Engineer: The target is a VOC domain-containing protein from Sphingomonas, possibly just one domain of it, and the binder is a nanobody.

Target sequence: MAVQLSKPQIDVGMIATDIEHALRFYRDLLGFVEVGEVDLPGICHIRRLQCGETIFRIVVPAAVPDQRAHTGAYDAETGLRYLTLTVTNLAEIVASAQAAGYPVPFPPKELRPGVMSAQIADGQGVTVELMQIEPQP

Starting nanobody: QVQLQESGGGLVEAGGSLRLSCLGSGLGFSRMLMGWFRQAPGKEREFVASISASGSSTNYADSVKGRFTISRDNAKNTVYLQMSSLKPEDTAVYYCAGADISDYAVWGQGTQVTVSS

This is the structural model for those sequences.
Amino acid sequence: MAVQLSKPQIDVGMIATDIEHALRFYRDLLGFVEVGEVDLPGICHIRRLQCGETIFRIVVPAAVPDQRAHTGAYDAETGLRYLTLTVTNLAEIVASAQAAGYPVPFPPKELRPGVMSAQIADGQGVTVELMQIEPQP
Amino acid sequence: QVQLQESGGGLVEAGGSLRLSCLGSGLGFSRMLMGWFRQAPGKEREFVASISASGSSTNYADSVKGRFTISRDNAKNTVYLQMSSLKPEDTAVYYCAGADISDYAVWGQGTQVTVSS
């Protein structure tokens, strides 16, 4: 039996080591909207961000994990390695990411007529694919 | 929702040892990040120690590092604080607290620890 969703989106959680570093990327660069916080100093700091209908939760445990995600190519390790955002301002987002010093593993390119793609990286192990799809006439 | 109940507080002489327990009731204890805080009269609540959900990672305030050990037994829904080399400055109400990855937090009621000189 398959899941029967009461909310039609997947929510996402990320374990991070530095809340301000993660917020600079997801809140300040990508414009995710902050909608909640749990702060227990010494235990954890959780910031809940919203992108469209999706909740993106950044969790920073104070008891620092021994393992860190590698920041290499999205396909260099197994697991969930990337997210995709379909946007209307792809070129502007990539330019802002470059100006802020984030990696751009795949610069803006037209994959086919009316379809632009790029990849940026959050510097913490996640690749963000950007897609921009022009309406067809 | 998990509820937390501390136990094991009491009066102890300086240099002594005491073990606090925090029993979680309800579902979901084993997935929570857990910790201990303390509050002396007239002071703000301060962090003491924390432990990851699996128990694999810990964190300590500088003032207790080397003297206190946090641990957990998820099969018993319990977090422990083993305190040794106790000082009068450790006198406080000790609170167990936890946070779930679904972004809620819970607090225990507290247990008094008094360290006499």

How does the starting design sit?

Analyst: All structures and effects on binding here are computed, not measured. Numbering is sequential along each chain, not an antibody scheme. The nanobody's framework residues Phe37, Phe47 and Trp107, with Ala105 of CDR3, cover the target's stretch from Leu40 to Ile43. In CDR2, Ser50 and Asn59 hydrogen-bond to the target's Gly42 backbone, and Ser57 to its Val64 backbone. Leu33 of CDR1 rests on target Pro61, while Asp103 of CDR3 forms salt bridges with target Arg48 and Arg57.

Engineer: What does Ala99→Arg do in the nanobody's CDR3?

Analyst: It ranks worse. The alanine just grazes the target's Val38, Leu40 and Cys44, and with arginine there is no reliable pose. A long, charged side chain probably suits these nonpolar surroundings poorly.

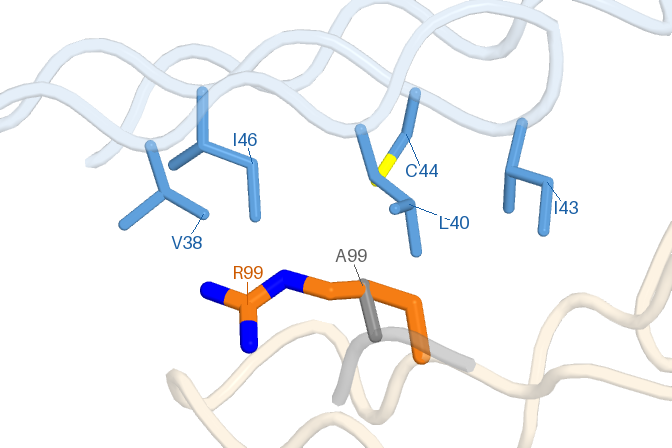
Ala99→Arg near target Val38, Leu40, Ile43, Cys44 and Ile46, with the old side chain gray, the new one orange and target residues blue. The close-ups each come from a single predicted structure, whose polar contacts are dashed; the text follows the consensus of the predictions, so the two can differ.

Engineer: And Leu33→Pro/Ser52→Thr, in CDR1 and CDR2?

Analyst: That design is expected to be a weaker binder. Leu33 lies against target Pro61, whereas Ser52 hardly reaches target Ala63. The variant cannot be placed with confidence. Proline could shorten the reach and constrain the backbone, but the substitutions' effects cannot be separated.

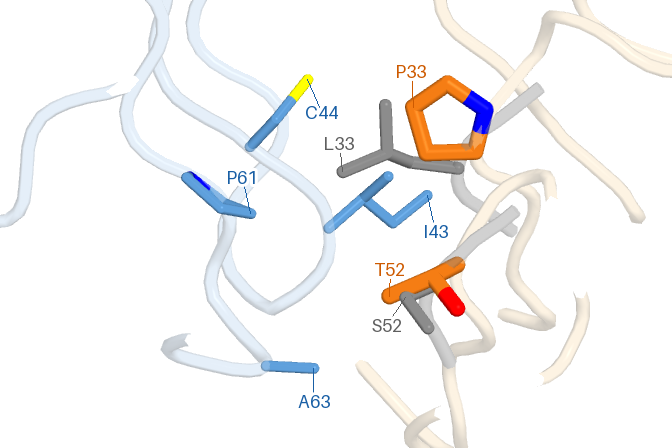
Leu33→Pro/Ser52→Thr with target Ile43, Cys44, Pro61 and Ala63.

Engineer: How does Asn59→Asp fare in CDR2?

Analyst: Predicted affinity is lower. Asn59 hydrogen-bonds to the target's Gly42 backbone and leans on Ala62 and Ala63, and no dependable pose emerges with aspartate. The shape is similar, but a hydrogen-bond donor gives way to a negative charge, which a backbone carbonyl would likely disfavor.

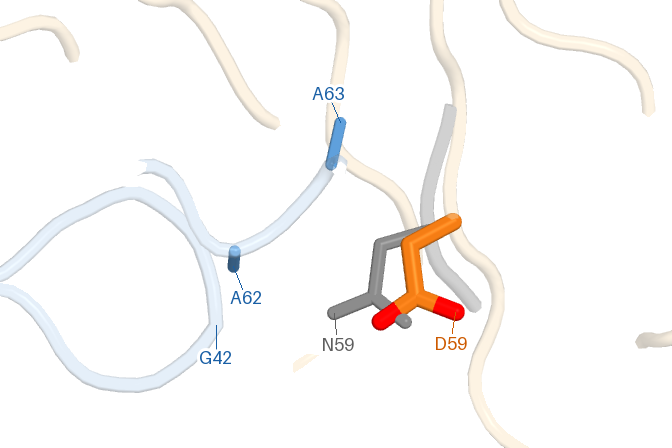
Asn59→Asp with target Gly42, Ala62 and Ala63.

Engineer: What about Ser50→Leu, in the same loop?

Analyst: It is less likely to bind, by the model. Serine bonds to the target's Gly42 backbone while nestling against Ile43. Leucine leaves the pose uncertain, perhaps because it adds bulk and lacks the hydroxyl. The starting sequence remains the working design.

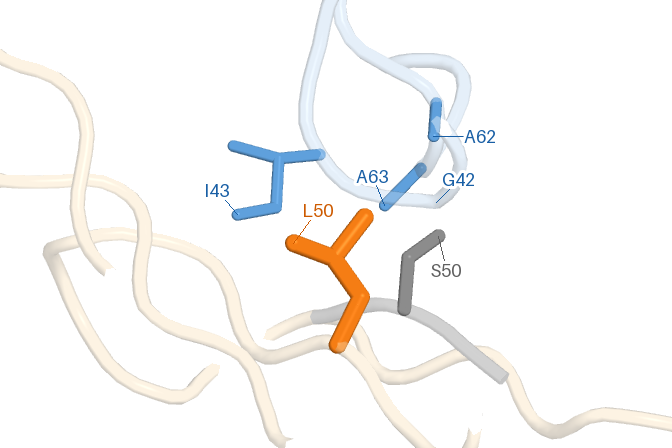
Ser50→Leu with target Gly42, Ile43, Ala62 and Ala63.

Engineer: What comes of Ser102→Asp in CDR3?

Analyst: It is predicted to boost binding. Serine only brushes the target's Arg57, but aspartate forms a salt bridge with it. Pairing a carboxylate with that positive side chain plausibly explains the gain, and this becomes the working design.

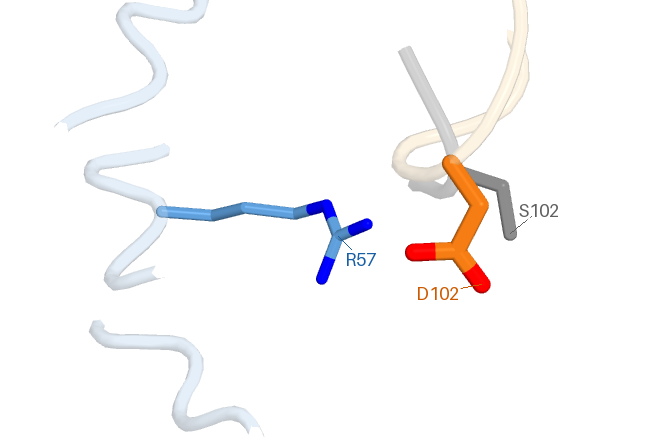
Ser102→Asp with target Arg57.

Engineer: And Thr58→His in CDR2?

Analyst: It ranks about the same. Both side chains make only glancing contact with target Ala63, so the position seems to contribute little. Thr58 stays.

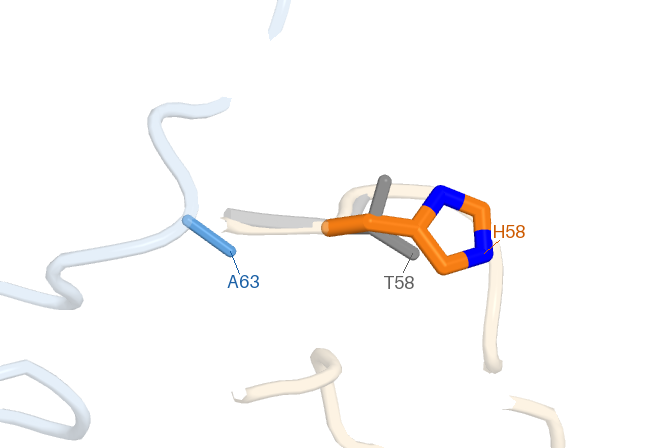
Thr58→His with target Ala63.

Engineer: How about Asp103→Glu/Ala105→Ile, both in CDR3?

Analyst: This design is expected to be a stronger binder. In the working design, Asp103 no longer makes its initial salt bridges and merely skims target Val38. Glutamate, one carbon longer, reaches the target's Arg48 and Arg57 and also lies along Val38 and Ile46. Position 105 trades alanine's contact with target Leu40 for isoleucine's with Val38, while the nanobody's Phe37 regains Leu40. Longer reach and added nonpolar surface could each help, so neither substitution gets sole credit. Both are carried forward.

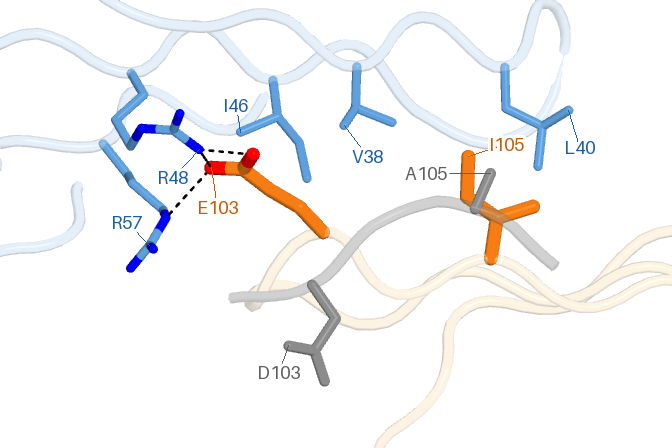
Asp103→Glu/Ala105→Ile with target Val38, Leu40, Ile46, Arg48 and Arg57.

Engineer: What happens with Ser50→Lys?

Analyst: Predicted affinity is much lower, and the model finds no convincing pose. Lysine would bring a long, charged chain where a small hydroxyl meets the target's Gly42 backbone beside Ile43, and it probably cannot fit.

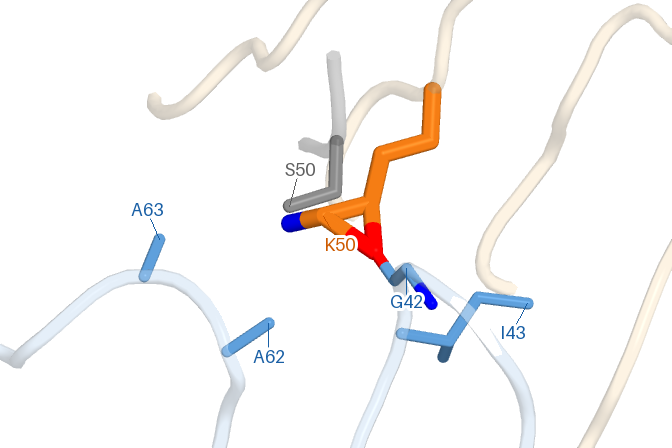
Ser50→Lys with target Gly42, Ile43, Ala62 and Ala63.

Engineer: And Gly98→Ser, at the base of CDR3?

Analyst: It ranks far worse. Like glycine, serine scarcely meets target Leu40, and the changes lie elsewhere. The nanobody's Phe37 loses target Pro41, Ile101 loses Val59 and Glu103 loses Ile46, although Asp102 recovers an Arg57 salt bridge that had lapsed in the working design. Local contacts don't explain the drop, but the loop may depend on glycine's small size or backbone freedom.

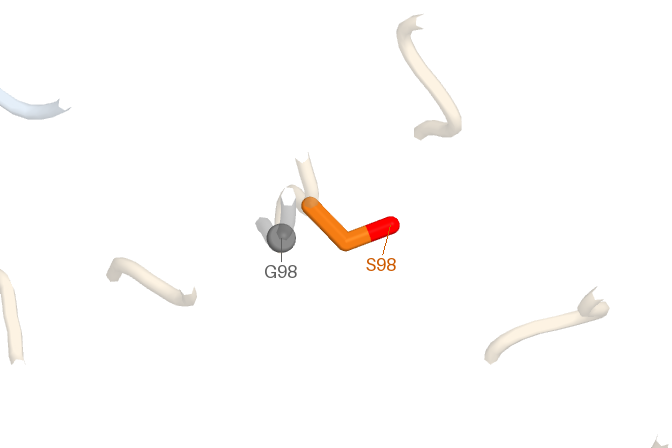
Gly98→Ser, with no target residue close enough to be drawn.

Engineer: What does Ser50→Tyr give?

Analyst: It is predicted to diminish binding. Tyrosine keeps contact with target Ile43 and reaches Ala62 and Ala63, but gives up the hydrogen bond to Gly42. Meanwhile the nanobody's Ser57 loses target Ala63, Asn59 loses Ala62 and Phe37 loses Pro41. The ring seems to win its contacts at the expense of its neighbors.

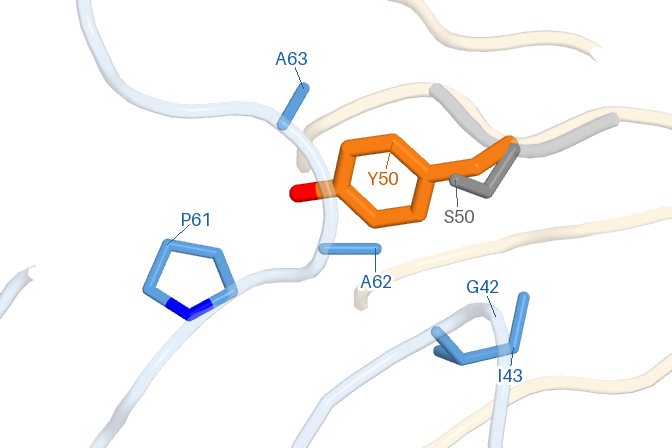
Ser50→Tyr with target Gly42, Ile43, Pro61, Ala62 and Ala63.

Engineer: How does Leu33→Val/Ile105→Trp compare?

Analyst: It is far less likely to bind, by the model. Leu33 sits on target Pro61 and Ile105 on target Val38, and the variant has no trustworthy pose. Valine may fall short, or tryptophan may crowd its site, but the pair doesn't reveal which.

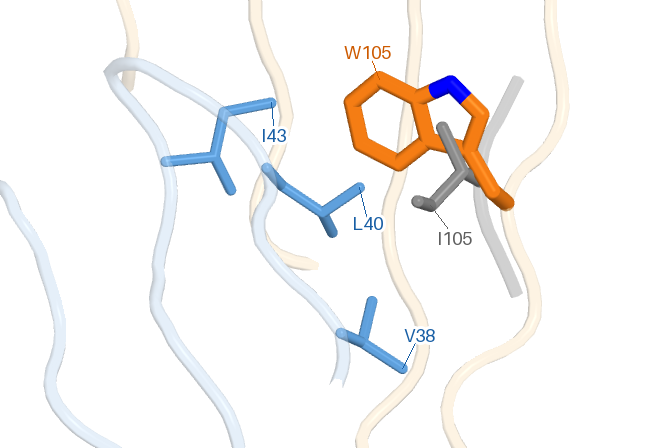
Ile105→Trp with target Val38, Leu40 and Ile43.

Engineer: And Ser52→Asn/Ala99→Arg?

Analyst: This one is expected to be a much weaker binder, with no reliable placement. Ser52 is only marginally in touch with target Ala63, as is Ala99 with target Leu40, Ile43 and Cys44. Arginine is a suspect because it ranks worse alone in the starting design, though asparagine may contribute.

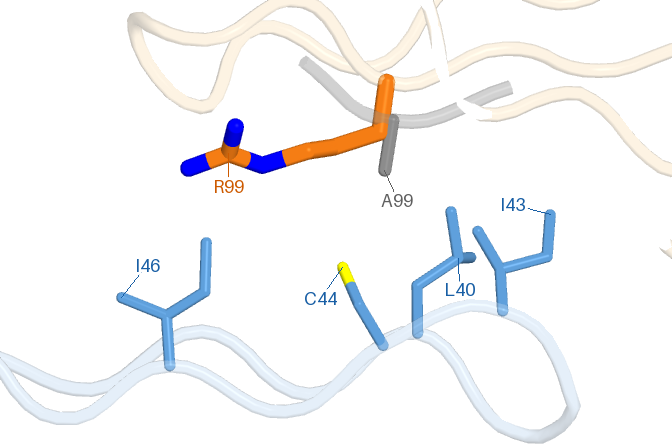
Ala99→Arg with target Leu40, Ile43, Cys44 and Ile46.

Engineer: What about Gly35→Tyr in CDR1?

Analyst: It ranks far worse. Glycine makes faint contact with target Ile43, and tyrosine leaves the complex without a credible pose. The absence of a side chain may be what gives Ile43 room.

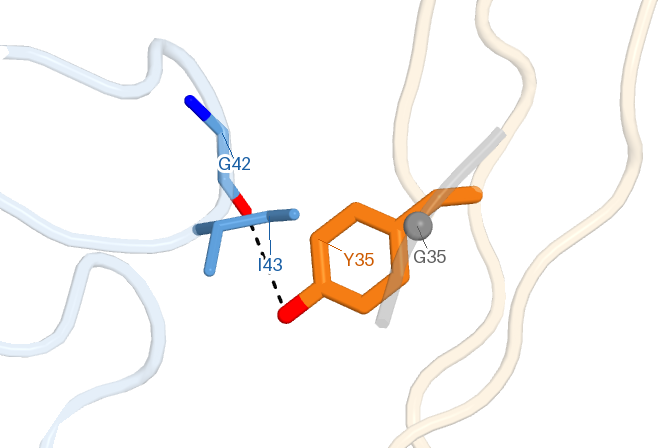
Gly35→Tyr with target Gly42 and Ile43.

Engineer: What is the effect of Gly98→Val?

Analyst: It is predicted to diminish binding sharply. Glycine hardly meets target Leu40, yet with valine the pose becomes uncertain. Polar serine and nonpolar valine both do badly here, suggesting that having a side chain at all disturbs the base of CDR3.

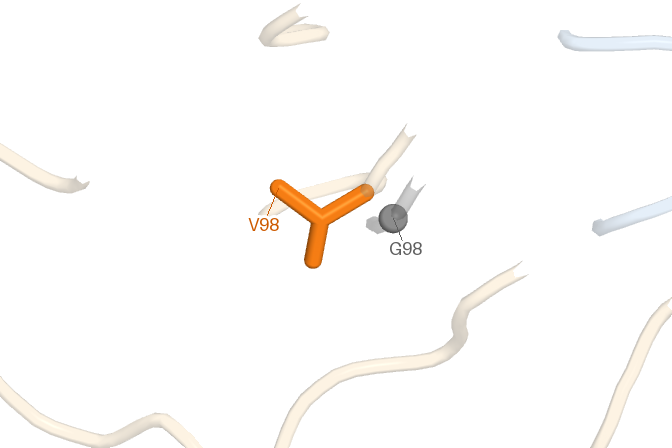
Gly98→Val, with no target residue near enough to appear.

Engineer: And Ala99→Ile?

Analyst: Predicted affinity is higher. Where alanine only grazes the target, isoleucine settles against Leu40, Cys44 and Ile46. The nanobody's Ile105 also gains target Leu40 and Asn59 regains its bond to the Gly42 backbone, though Phe37 loses Pro41 and Ile101 loses Val59. Taken with the arginine result, this suggests a hollow with room for a medium-sized hydrophobic side chain. Ile99 joins the working design.

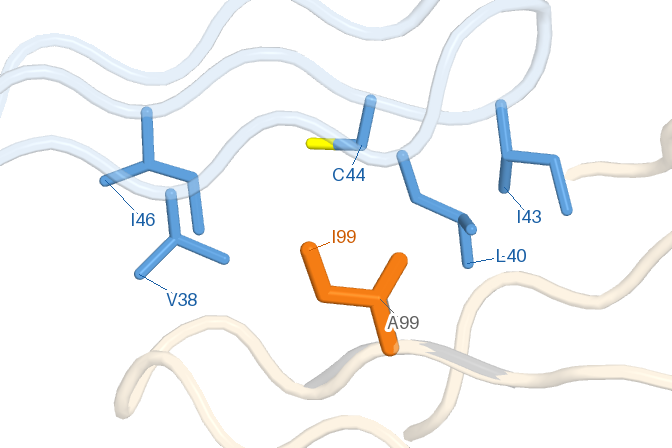
Ala99→Ile with target Val38, Leu40, Ile43, Cys44 and Ile46.

Engineer: What does Ser50→Ile/Glu103→Arg do?

Analyst: It is much less likely to bind, by the model, and yields no dependable pose. Isoleucine removes the hydroxyl that bonds to target Gly42. Arginine replaces the salt-bridging glutamate with a positive charge facing target Arg48 and Arg57. Either could be damaging, and their shares are unknown.

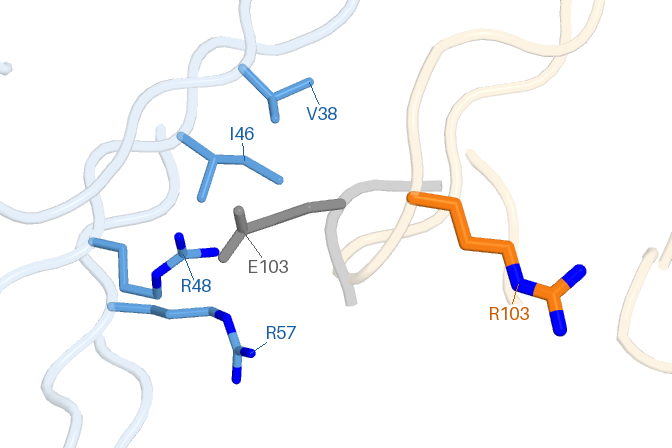
Glu103→Arg laid onto the earlier design's pose, with target Val38, Ile46, Arg48 and Arg57.

Engineer: Which design is best overall?

Analyst: The one carrying Ala99→Ile/Ser102→Asp/Asp103→Glu/Ala105→Ile, all in CDR3. It ranks far better than the start, although its predicted interface is only moderately confident and real binding is unknown.

Final nanobody: QVQLQESGGGLVEAGGSLRLSCLGSGLGFSRMLMGWFRQAPGKEREFVASISASGSSTNYADSVKGRFTISRDNAKNTVYLQMSSLKPEDTAVYYCAGIDIDEYIVWGQGTQVTVSS

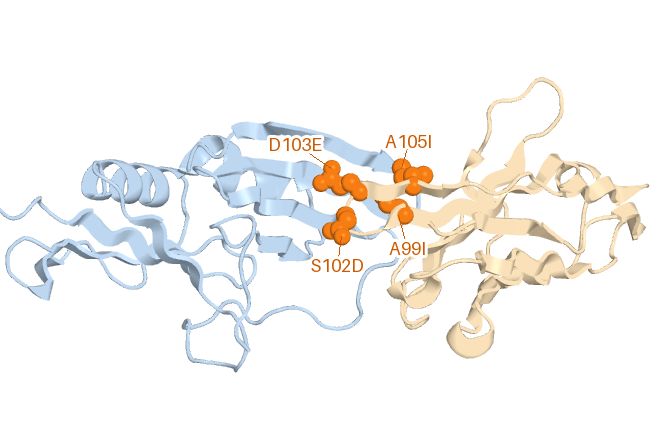
The whole final complex, with the target pale blue, the nanobody pale orange and the side chains that differ from the start as orange spheres.

Engineer: So what does this target want from a binder?

Analyst: The predictions favor hydrophobic cover for the target's strand residues Val38, Leu40, Ile43, Cys44 and Ile46, supplied by the nanobody's Ile99 and Ile105 alongside Phe37 and Trp107. Next to that patch, they favor acidic side chains, with Asp102 facing target Arg57 and Glu103 reaching both Arg48 and Arg57. Ile105 and Glu103 are supported only as a pair.

Along the target's loops, they favor keeping neutral polar residues that bond to backbone: Ser50 and Asn59 for Gly42, and Ser57 for Val64. The nanobody's Leu33 on target Cys44 and Pro61, and its Phe47 on Gly42, complete the modelled interface.

They disfavor larger residues at nanobody position 50, aspartate at 59, arginine at 99, tyrosine at 35 and replacing Gly98. A positive charge at 103 also looks unsuitable, though that evidence comes from a double substitution.